# Side-chain swaps in a minibinder against a YkgJ family cysteine cluster protein

A tryptophan stood out at this site on the YkgJ family cysteine cluster protein, its broad indole ring set in a helix among acidic and basic residues. A 77-residue minibinder was modelled against that surface. All structures and binding effects described here were computed, with nothing measured.

Target sequence: MVTEIAPEKLKLIAAQKEDENWEFRSFLKTRIAGEEVDSLVHRLYKDISSQVDCKQCANCCRECSPVLHDKDITRLSQGTGMPVSEFIEKYLKKVENDYVFNQKPCPFLKNNLCTQYSYRPGDCRSYPHLHKKGFVFRLISVIDNYAVCPIVFHVYEELRKELGWKKRTRPGRVPTYG

Starting binder: SLRHLADMDYQEVMYYIATRHYPGKPPLSPDKKPKLDKEDEKILKQIREASKEERKTGNSERVERLVEKFVRRRKKR

Here is the predicted structure of the unmutated complex.
Amino acid sequence: MVTEIAPEKLKLIAAQKEDENWEFRSFLKTRIAGEEVDSLVHRLYKDISSQVDCKQCANCCRECSPVLHDKDITRLSQGTGMPVSEFIEKYLKKVENDYVFNQKPCPFLKNNLCTQYSYRPGDCRSYPHLHKKGFVFRLISVIDNYAVCPIVFHVYEELRKELGWKKRTRPGRVPTYG
Amino acid sequence: SLRHLADMDYQEVMYYIATRHYPGKPPLSPDKKPKLDKEDEKILKQIREASKEERKTGNSERVERLVEKFVRRRKKR
């Protein structure tokens, strides 16, 4: 059962558990086969995502930006009826050769709904990416999204419970496995 | 805090730093590897060392200066 959590509480919990979440990342990268982690995450994601209503949340649209590729920009330009060059100037900036929105919340968020839903970038369509292979290679973004997305929060929490992992409390102690 | 950079390889440090300059956190996976030249790698090595110092001392001033230096250099590329 997935308990609804207010966005400000997610941020607080993430701050309180920062060291724990990073230590658990280290365990996941070094102690378990990536394919086994993927299998667990995929099952947990299917279960947990069925219990969360993203229209009631929309926090990723408030706190995050997709990376926009040329195809994404073309689609959004079409959806807004704005030429591509004008769209880029109005809504986007470059970071390390990637386009992202130049503001948050996302300019197309209104009343917890995306006004450009049919034109969404690929990243928005696949967020939070927990259905994809290679979970352990995305753990930095997973920890970032833990503070933003209730689905990511619950998947990461349930994953550590299923693995029996506990934060180390003293130097030299071996973490407990389940 | 920047204390976790010491646990990352150079590509991960680059990704972590780059995502802090977005207006929000991007929902993306780091599938794309940024190109790093020799000077980038030198600064990233210093950043990882300074991250370890912050972990031991609690003082983040050196790692923050190095990250700012790295960011300024990357923005001019």

In the starting model, binder His4, Met8 and Tyr16 gathered around that tryptophan, target Trp22, while the loop after the binder's second helix reached toward target Glu63 and Lys93. A script chose the binder swaps named in each heading, and every candidate was compared with the baseline, the best design up to then.

## Tyrosine 22 to arginine, leucine 28 to arginine, arginine 74 to methionine

This candidate ranked far lower, and no reliable complex emerged. Binder Tyr22 had rested on target Val95, and binder Arg74 had formed a salt bridge with target Glu96. Placing a charge beside valine or removing that pairing could have hurt, as could the loop swap.

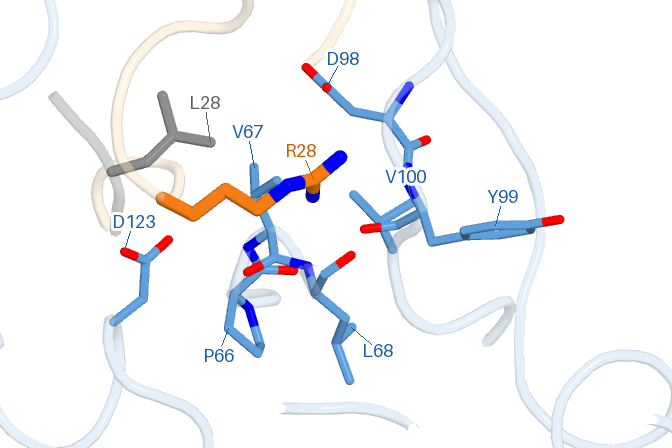
Leucine 28 to arginine, overlaid on the baseline pose near target Val67 and Asp123, with the old side chain gray, the new orange and target residues blue. Throughout, dashed lines are the polar contacts of just the one model drawn; the text follows the consensus of the predictions, so the two can differ.

## Arginine 3 to lysine, glutamate 12 to aspartate

Predicted binding was essentially unchanged, so the baseline stayed. In the binder's first helix, Lys3 kept the salt bridge to target Asp19 but lost Glu18. In the second, Asp12 held target Arg25 and Ile140 but lost Lys29. Preserving each charge and one partner apparently sufficed.

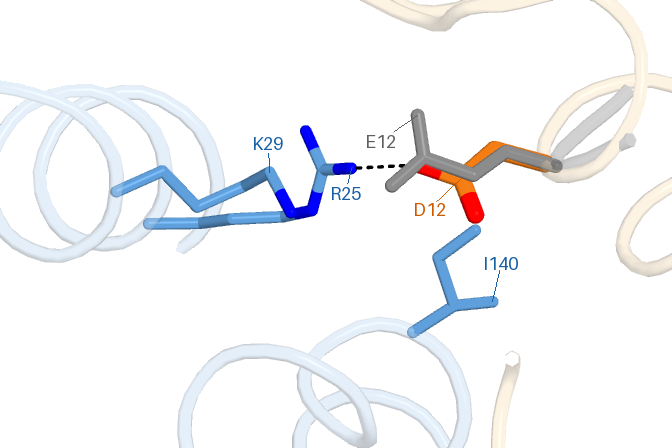
Glutamate 12 to aspartate beside target Arg25, Lys29 and Ile140.

## Glutamate 12 to glutamine, lysine 25 to histidine, arginine 74 to tyrosine

The result was a much poorer predicted binder that could not be placed confidently. Glutamine has glutamate's shape without its charge, so it probably suited target Arg25 and Lys29 badly. Tyrosine likewise could not form the salt bridge to target Glu96, leaving the cause ambiguous.

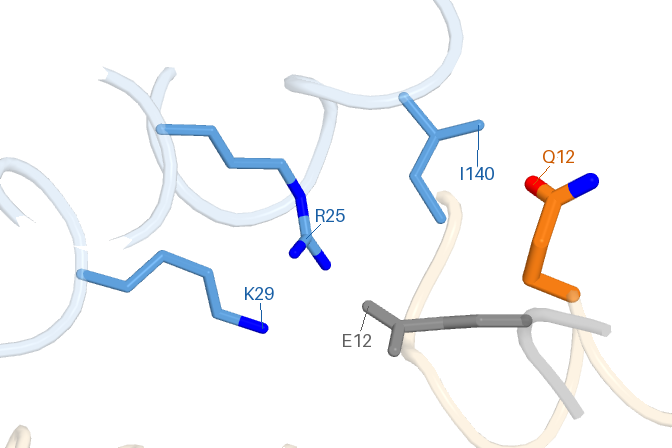
Glutamate 12 to glutamine with target Arg25, Lys29 and Ile140.

## Histidine 4 to tyrosine, lysine 25 to glycine, arginine 48 to serine

Together these swaps were predicted to diminish binding. Binder Tyr4 stayed against target Trp22 and hydrogen-bonded to Asp19 instead of Glu18. Binder Gly25 lost the backbone hydrogen bond to target Glu63, and binder Tyr16 slipped off the tryptophan. Position 48, in the third helix, made no lasting contact either way. No single swap could be blamed.

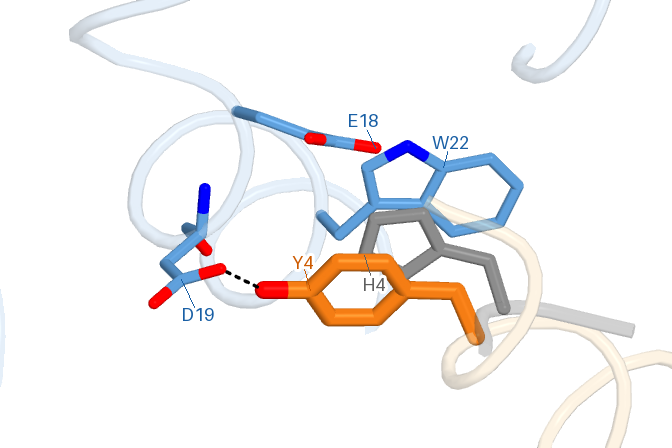
Histidine 4 to tyrosine among target Glu18, Asp19 and Trp22.

## Alanine 18 to valine, arginine 74 to glycine

The pair ranked lower. Binder Val18 found no stable partner, while Gly74 gave up the salt bridge and packing with target Glu96. That loss was a plausible cause, though flexible glycine might also have loosened the fourth helix.

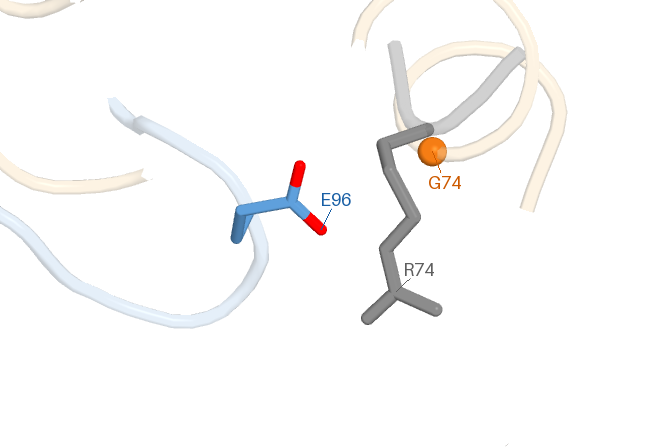
Arginine 74 to glycine opposite target Glu96.

## Histidine 21 to leucine, tyrosine 22 to leucine, serine 29 to asparagine

This candidate was predicted to bind more weakly. Binder Leu21 stayed clear of the target, Leu22 lay against target Glu96 instead of Val95, and binder Asn29 gained hydrogen bonds to target Asp123. Meanwhile, the first helix lost contacts with target Glu18, which may have outweighed those gains.

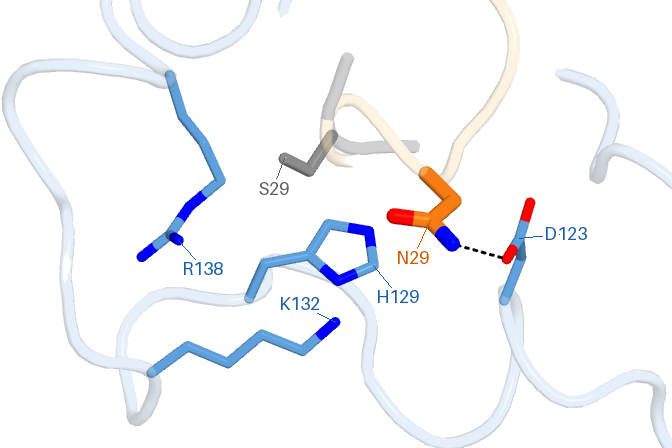
Serine 29 to asparagine near target Asp123, His129 and Arg138.

## Arginine 3 to tryptophan, histidine 4 to tryptophan, glutamate 12 to alanine

These swaps ranked far lower, leaving the binding mode uncertain. They removed the binder's charged partners for both the acidic Glu18 and Asp19 and the basic Arg25 and Lys29 of the target. Two bulky rings near target Trp22 evidently did not compensate.

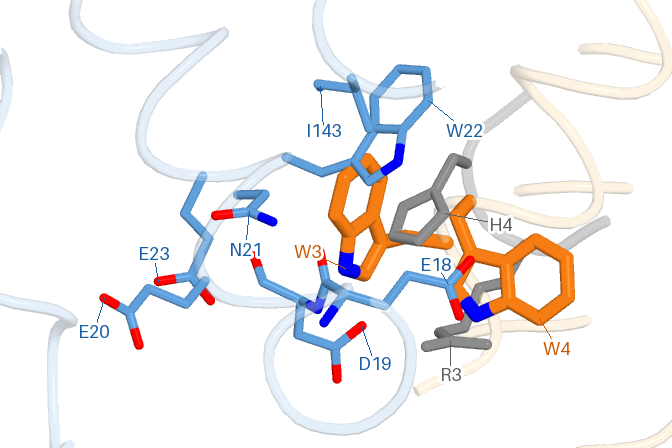
Arginine 3 and histidine 4 to tryptophan, overlaid on the baseline pose by target Glu18, Asp19 and Trp22.

## Glutamate 12 to glutamine, lysine 32 to arginine

Much weaker binding was predicted, without a dependable pose. Arginine preserved the charge that binder Lys32 had offered target Asp98, so suspicion fell mainly on neutralizing binder Glu12. That reading also fitted the earlier tolerance of aspartate.

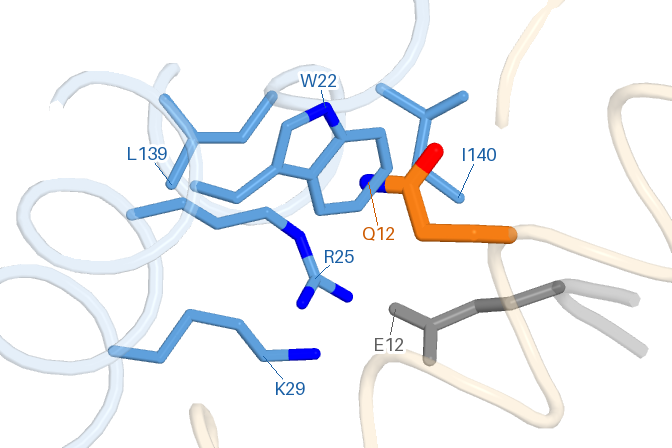
Glutamate 12 to glutamine, overlaid on the baseline pose near target Arg25 and Lys29.

## Methionine 8 to arginine, leucine 28 to glutamate

This was a far poorer predicted binder, with no trustworthy placement. Binder Met8 had nestled against target Trp22 and Ile140, a greasy spot where arginine's charge would be costly to bury. Binder Glu28 might also have been repelled by target Asp123.

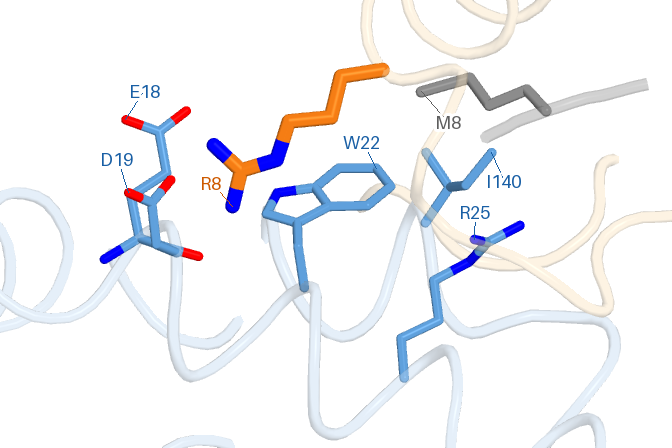
Methionine 8 to arginine, overlaid on the baseline pose against target Trp22 and Ile140.

## Leucine 28 to isoleucine, serine 29 to isoleucine

The candidate ranked lower. In the binder's loop, Ile28 gained packing with target Asp123, Tyr127 and His129, and Ile29 with target Ser141, although binder His4 lost packing with target Glu18. The contacts did not readily explain the decline.

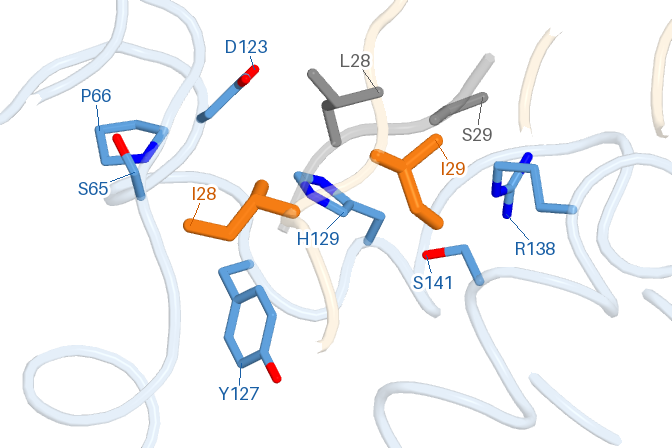
Leucine 28 and serine 29 to isoleucine beside target Asp123, Tyr127, His129 and Ser141.

## Arginine 3 to valine, histidine 21 to methionine, arginine 74 to phenylalanine

The trio was predicted to diminish binding sharply, and its pose was unresolved. The two binder arginines had engaged separate acidic spots on the target, Glu18 with Asp19, and Glu96. Hydrophobic replacements presumably left both without a partner.

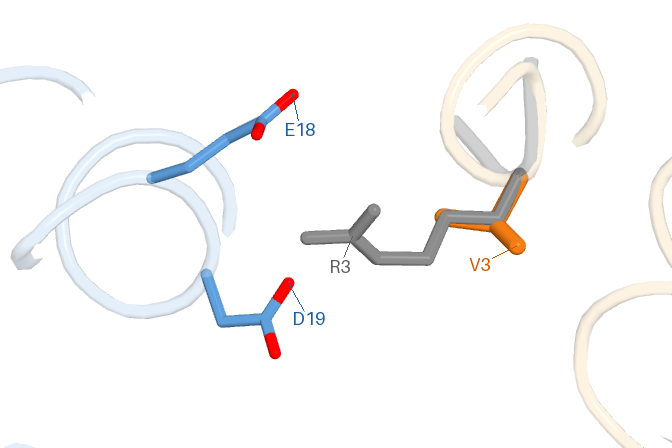
Arginine 3 to valine, overlaid on the baseline pose by target Glu18 and Asp19.

## Glutamate 12 to methionine, glycine 24 to asparagine, leucine 28 to alanine

This combination ranked far lower and yielded no convincing complex. Binder Gly24 and Leu28 had only grazed the target, whereas Glu12 had made two salt bridges. Every candidate lacking an acid at position 12 had fared very badly, though always with other swaps present.

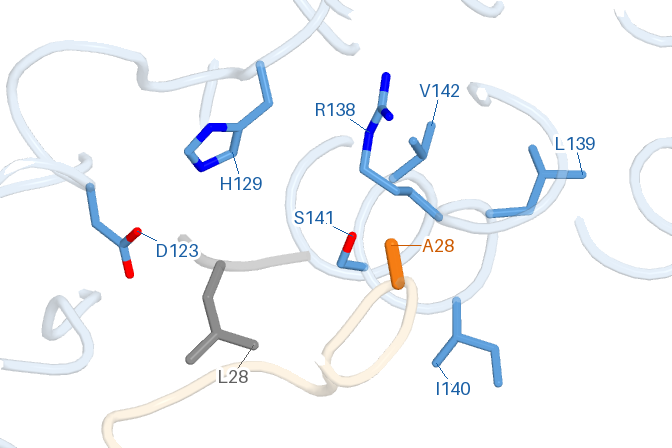
Leucine 28 to alanine, overlaid on the baseline pose near target Asp123, His129 and Arg138.

## Proline 23 to tyrosine, lysine 25 to glycine

These loop swaps were predicted to boost binding, and both entered the baseline. Binder Pro23 had leaned on target Lys93. Tyrosine instead covered target Val95 and Val100 and hydrogen-bonded to Asp98, a natural fit for a ring with a polar tip. Binder Tyr16 also gained contact with target Ile140.

Binder Gly25 again lost the backbone bond to target Glu63. Since glycine had appeared in a lower-ranked candidate, tyrosine seemed the likelier contributor, although added flexibility may have helped it settle.

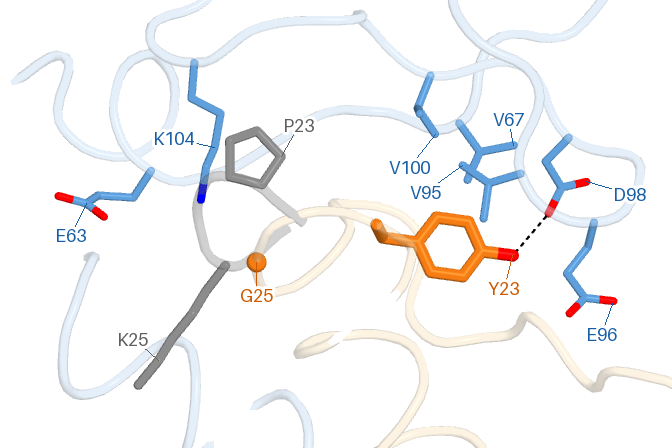
Proline 23 to tyrosine and lysine 25 to glycine, with the old binder overlaid on the new pose, near target Val95, Asp98, Val100 and Lys104.

## Tyrosine 23 to leucine, arginine 74 to lysine

The candidate ranked about level with the new baseline and was not kept. Binder Leu23 retained only target Val100, while binder Lys74 maintained the salt bridge to target Glu96 and added packing. Tyrosine's hydrogen bond therefore looked dispensable, at least in this combination.

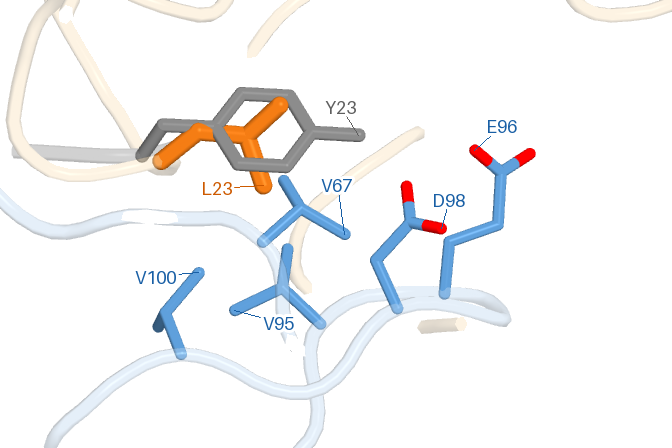
Tyrosine 23 to leucine beside target Val95, Asp98 and Val100.

## Tyrosine 22 to leucine, glycine 24 to proline

Predicted to bind more tightly, this candidate became the baseline. Binder Pro24 kept the backbone hydrogen bond to target Lys104 and added packing against Ser65 and Val100. Its ring may also have held the loop in a suitable shape.

Binder Leu22 kept target Glu96 but lost Val95, and the first helix let go of target Glu18. Proline thus offered the more obvious explanation, though it was never tested alone.

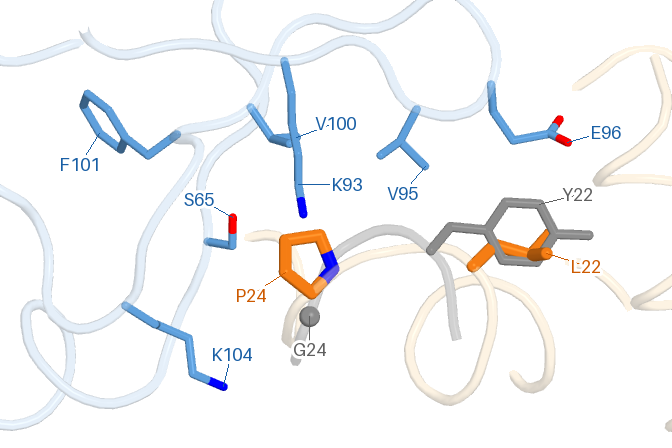
Glycine 24 to proline and tyrosine 22 to leucine with target Ser65, Glu96, Val100 and Lys104.

## Proline 24 to phenylalanine, glycine 25 to threonine

A much poorer predicted binder resulted. Binder Phe24 met target Lys93 and Gln103, abandoning Ser65, Val100 and the Lys104 hydrogen bond. Binder Thr25 touched target Cys64 and Ser65, while farther along, binder Asp31 lost its salt bridge to target Lys132. The larger side chains probably displaced the loop.

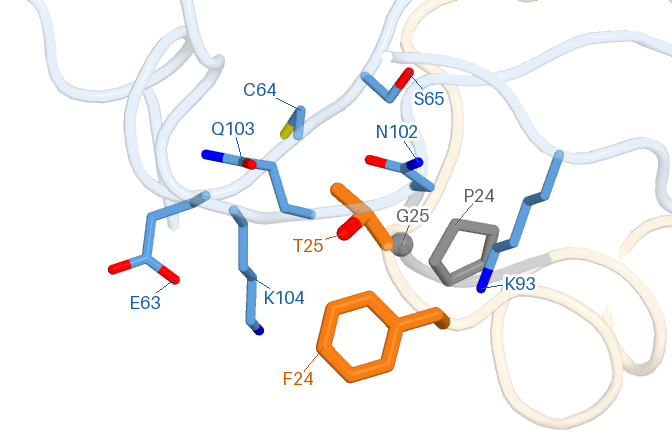
Proline 24 to phenylalanine and glycine 25 to threonine near target Cys64, Ser65, Lys93 and Gln103.

## Tyrosine 23 to arginine, serine 29 to asparagine

The ranking hardly moved, and the baseline was retained. Binder Arg23 kept target Val95 and formed a salt bridge with Asp98, but lost packing on Glu96 and Val100. Binder Asn29 added a hydrogen bond to target Asp123 and contact with His129. Polar gains may have balanced the lost ring contacts.

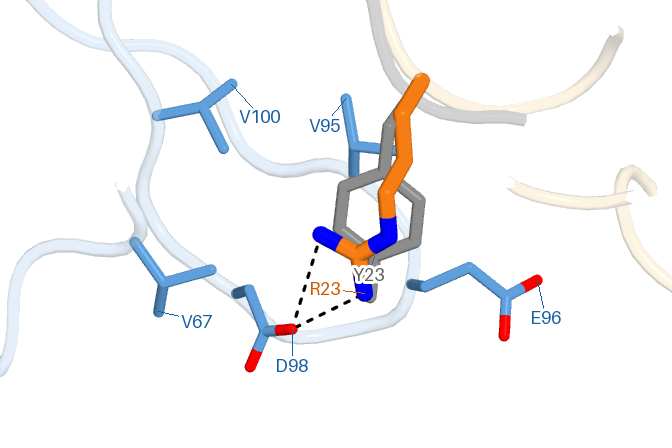
Tyrosine 23 to arginine among target Val95, Glu96, Asp98 and Val100.

## Histidine 4 to tyrosine, leucine 22 to isoleucine, proline 34 to phenylalanine

This candidate ranked higher, and all three swaps were kept. Binder His4 had by now touched only target Trp22; tyrosine preserved that contact and added packing and a hydrogen bond with target Asp19. Binder Ile22 and Phe34 merely brushed the target around Glu96.

Tyr4 had earlier been part of a lower-ranked candidate, but with different companions, and when histidine still had contacts with target Glu18 to lose. Any benefit from it probably depended on context.

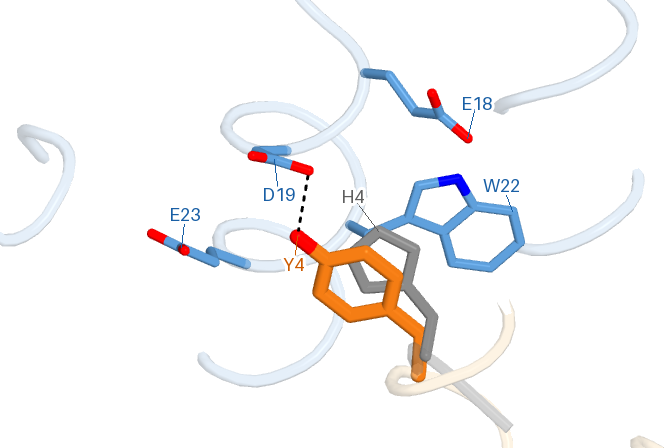
Histidine 4 to tyrosine beside target Glu18, Asp19, Trp22 and Glu23.

## The resulting design and what the target wants

That last candidate was the best overall and ranked far higher than the start, with a confidently modelled interface. It carried Tyr4, Ile22, Tyr23, Pro24, Gly25 and Phe34.

Final binder: SLRYLADMDYQEVMYYIATRHIYPGPPLSPDKKFKLDKEDEKILKQIREASKEERKTGNSERVERLVEKFVRRRKKR

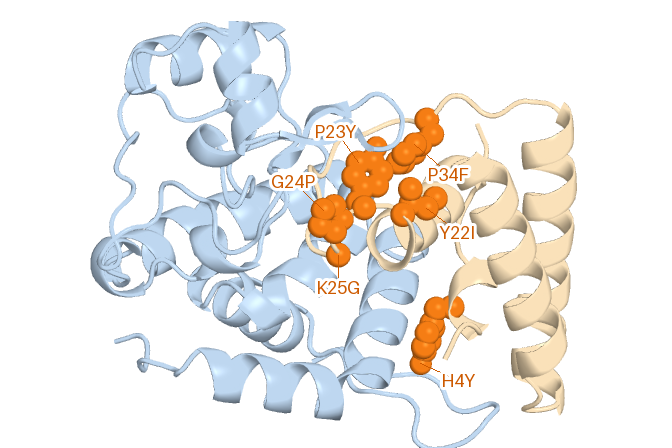
The whole final complex, with the target pale blue, the binder pale orange and side chains differing from the start as orange spheres.

Around target Trp22 and Ile140, the predictions favored aromatic and hydrophobic side chains, supplied by binder Tyr4, Met8, Tyr15 and Tyr16. They also favored matching charges, most clearly an acid at binder position 12 facing target Arg25 and Lys29. Arginine or lysine served at binder positions 3 and 74, opposite target Asp19 and Glu96. Binder Arg20, Asp31 and Lys32 added salt bridges to target Asp144, Lys132 and Asp98, respectively.

In the binder's loop, the predictions favored a sizable side chain at position 23 against target Val95 or Val100, with tyrosine, leucine and arginine all accommodated, followed by compact Pro24 and Gly25. In the final model, this loop made backbone hydrogen bonds to target Ser65 and Lys104, and binder Pro27 nestled among target Glu63, Cys64, Asp144, Asn145 and Val148.

Because swaps always came in groups, the warnings remained inferences. The predictions argued against neutralizing binder position 12, stripping the positive charges from 3 or 74, putting a charge at 8 or 28, and adding bulk at 24 and 25.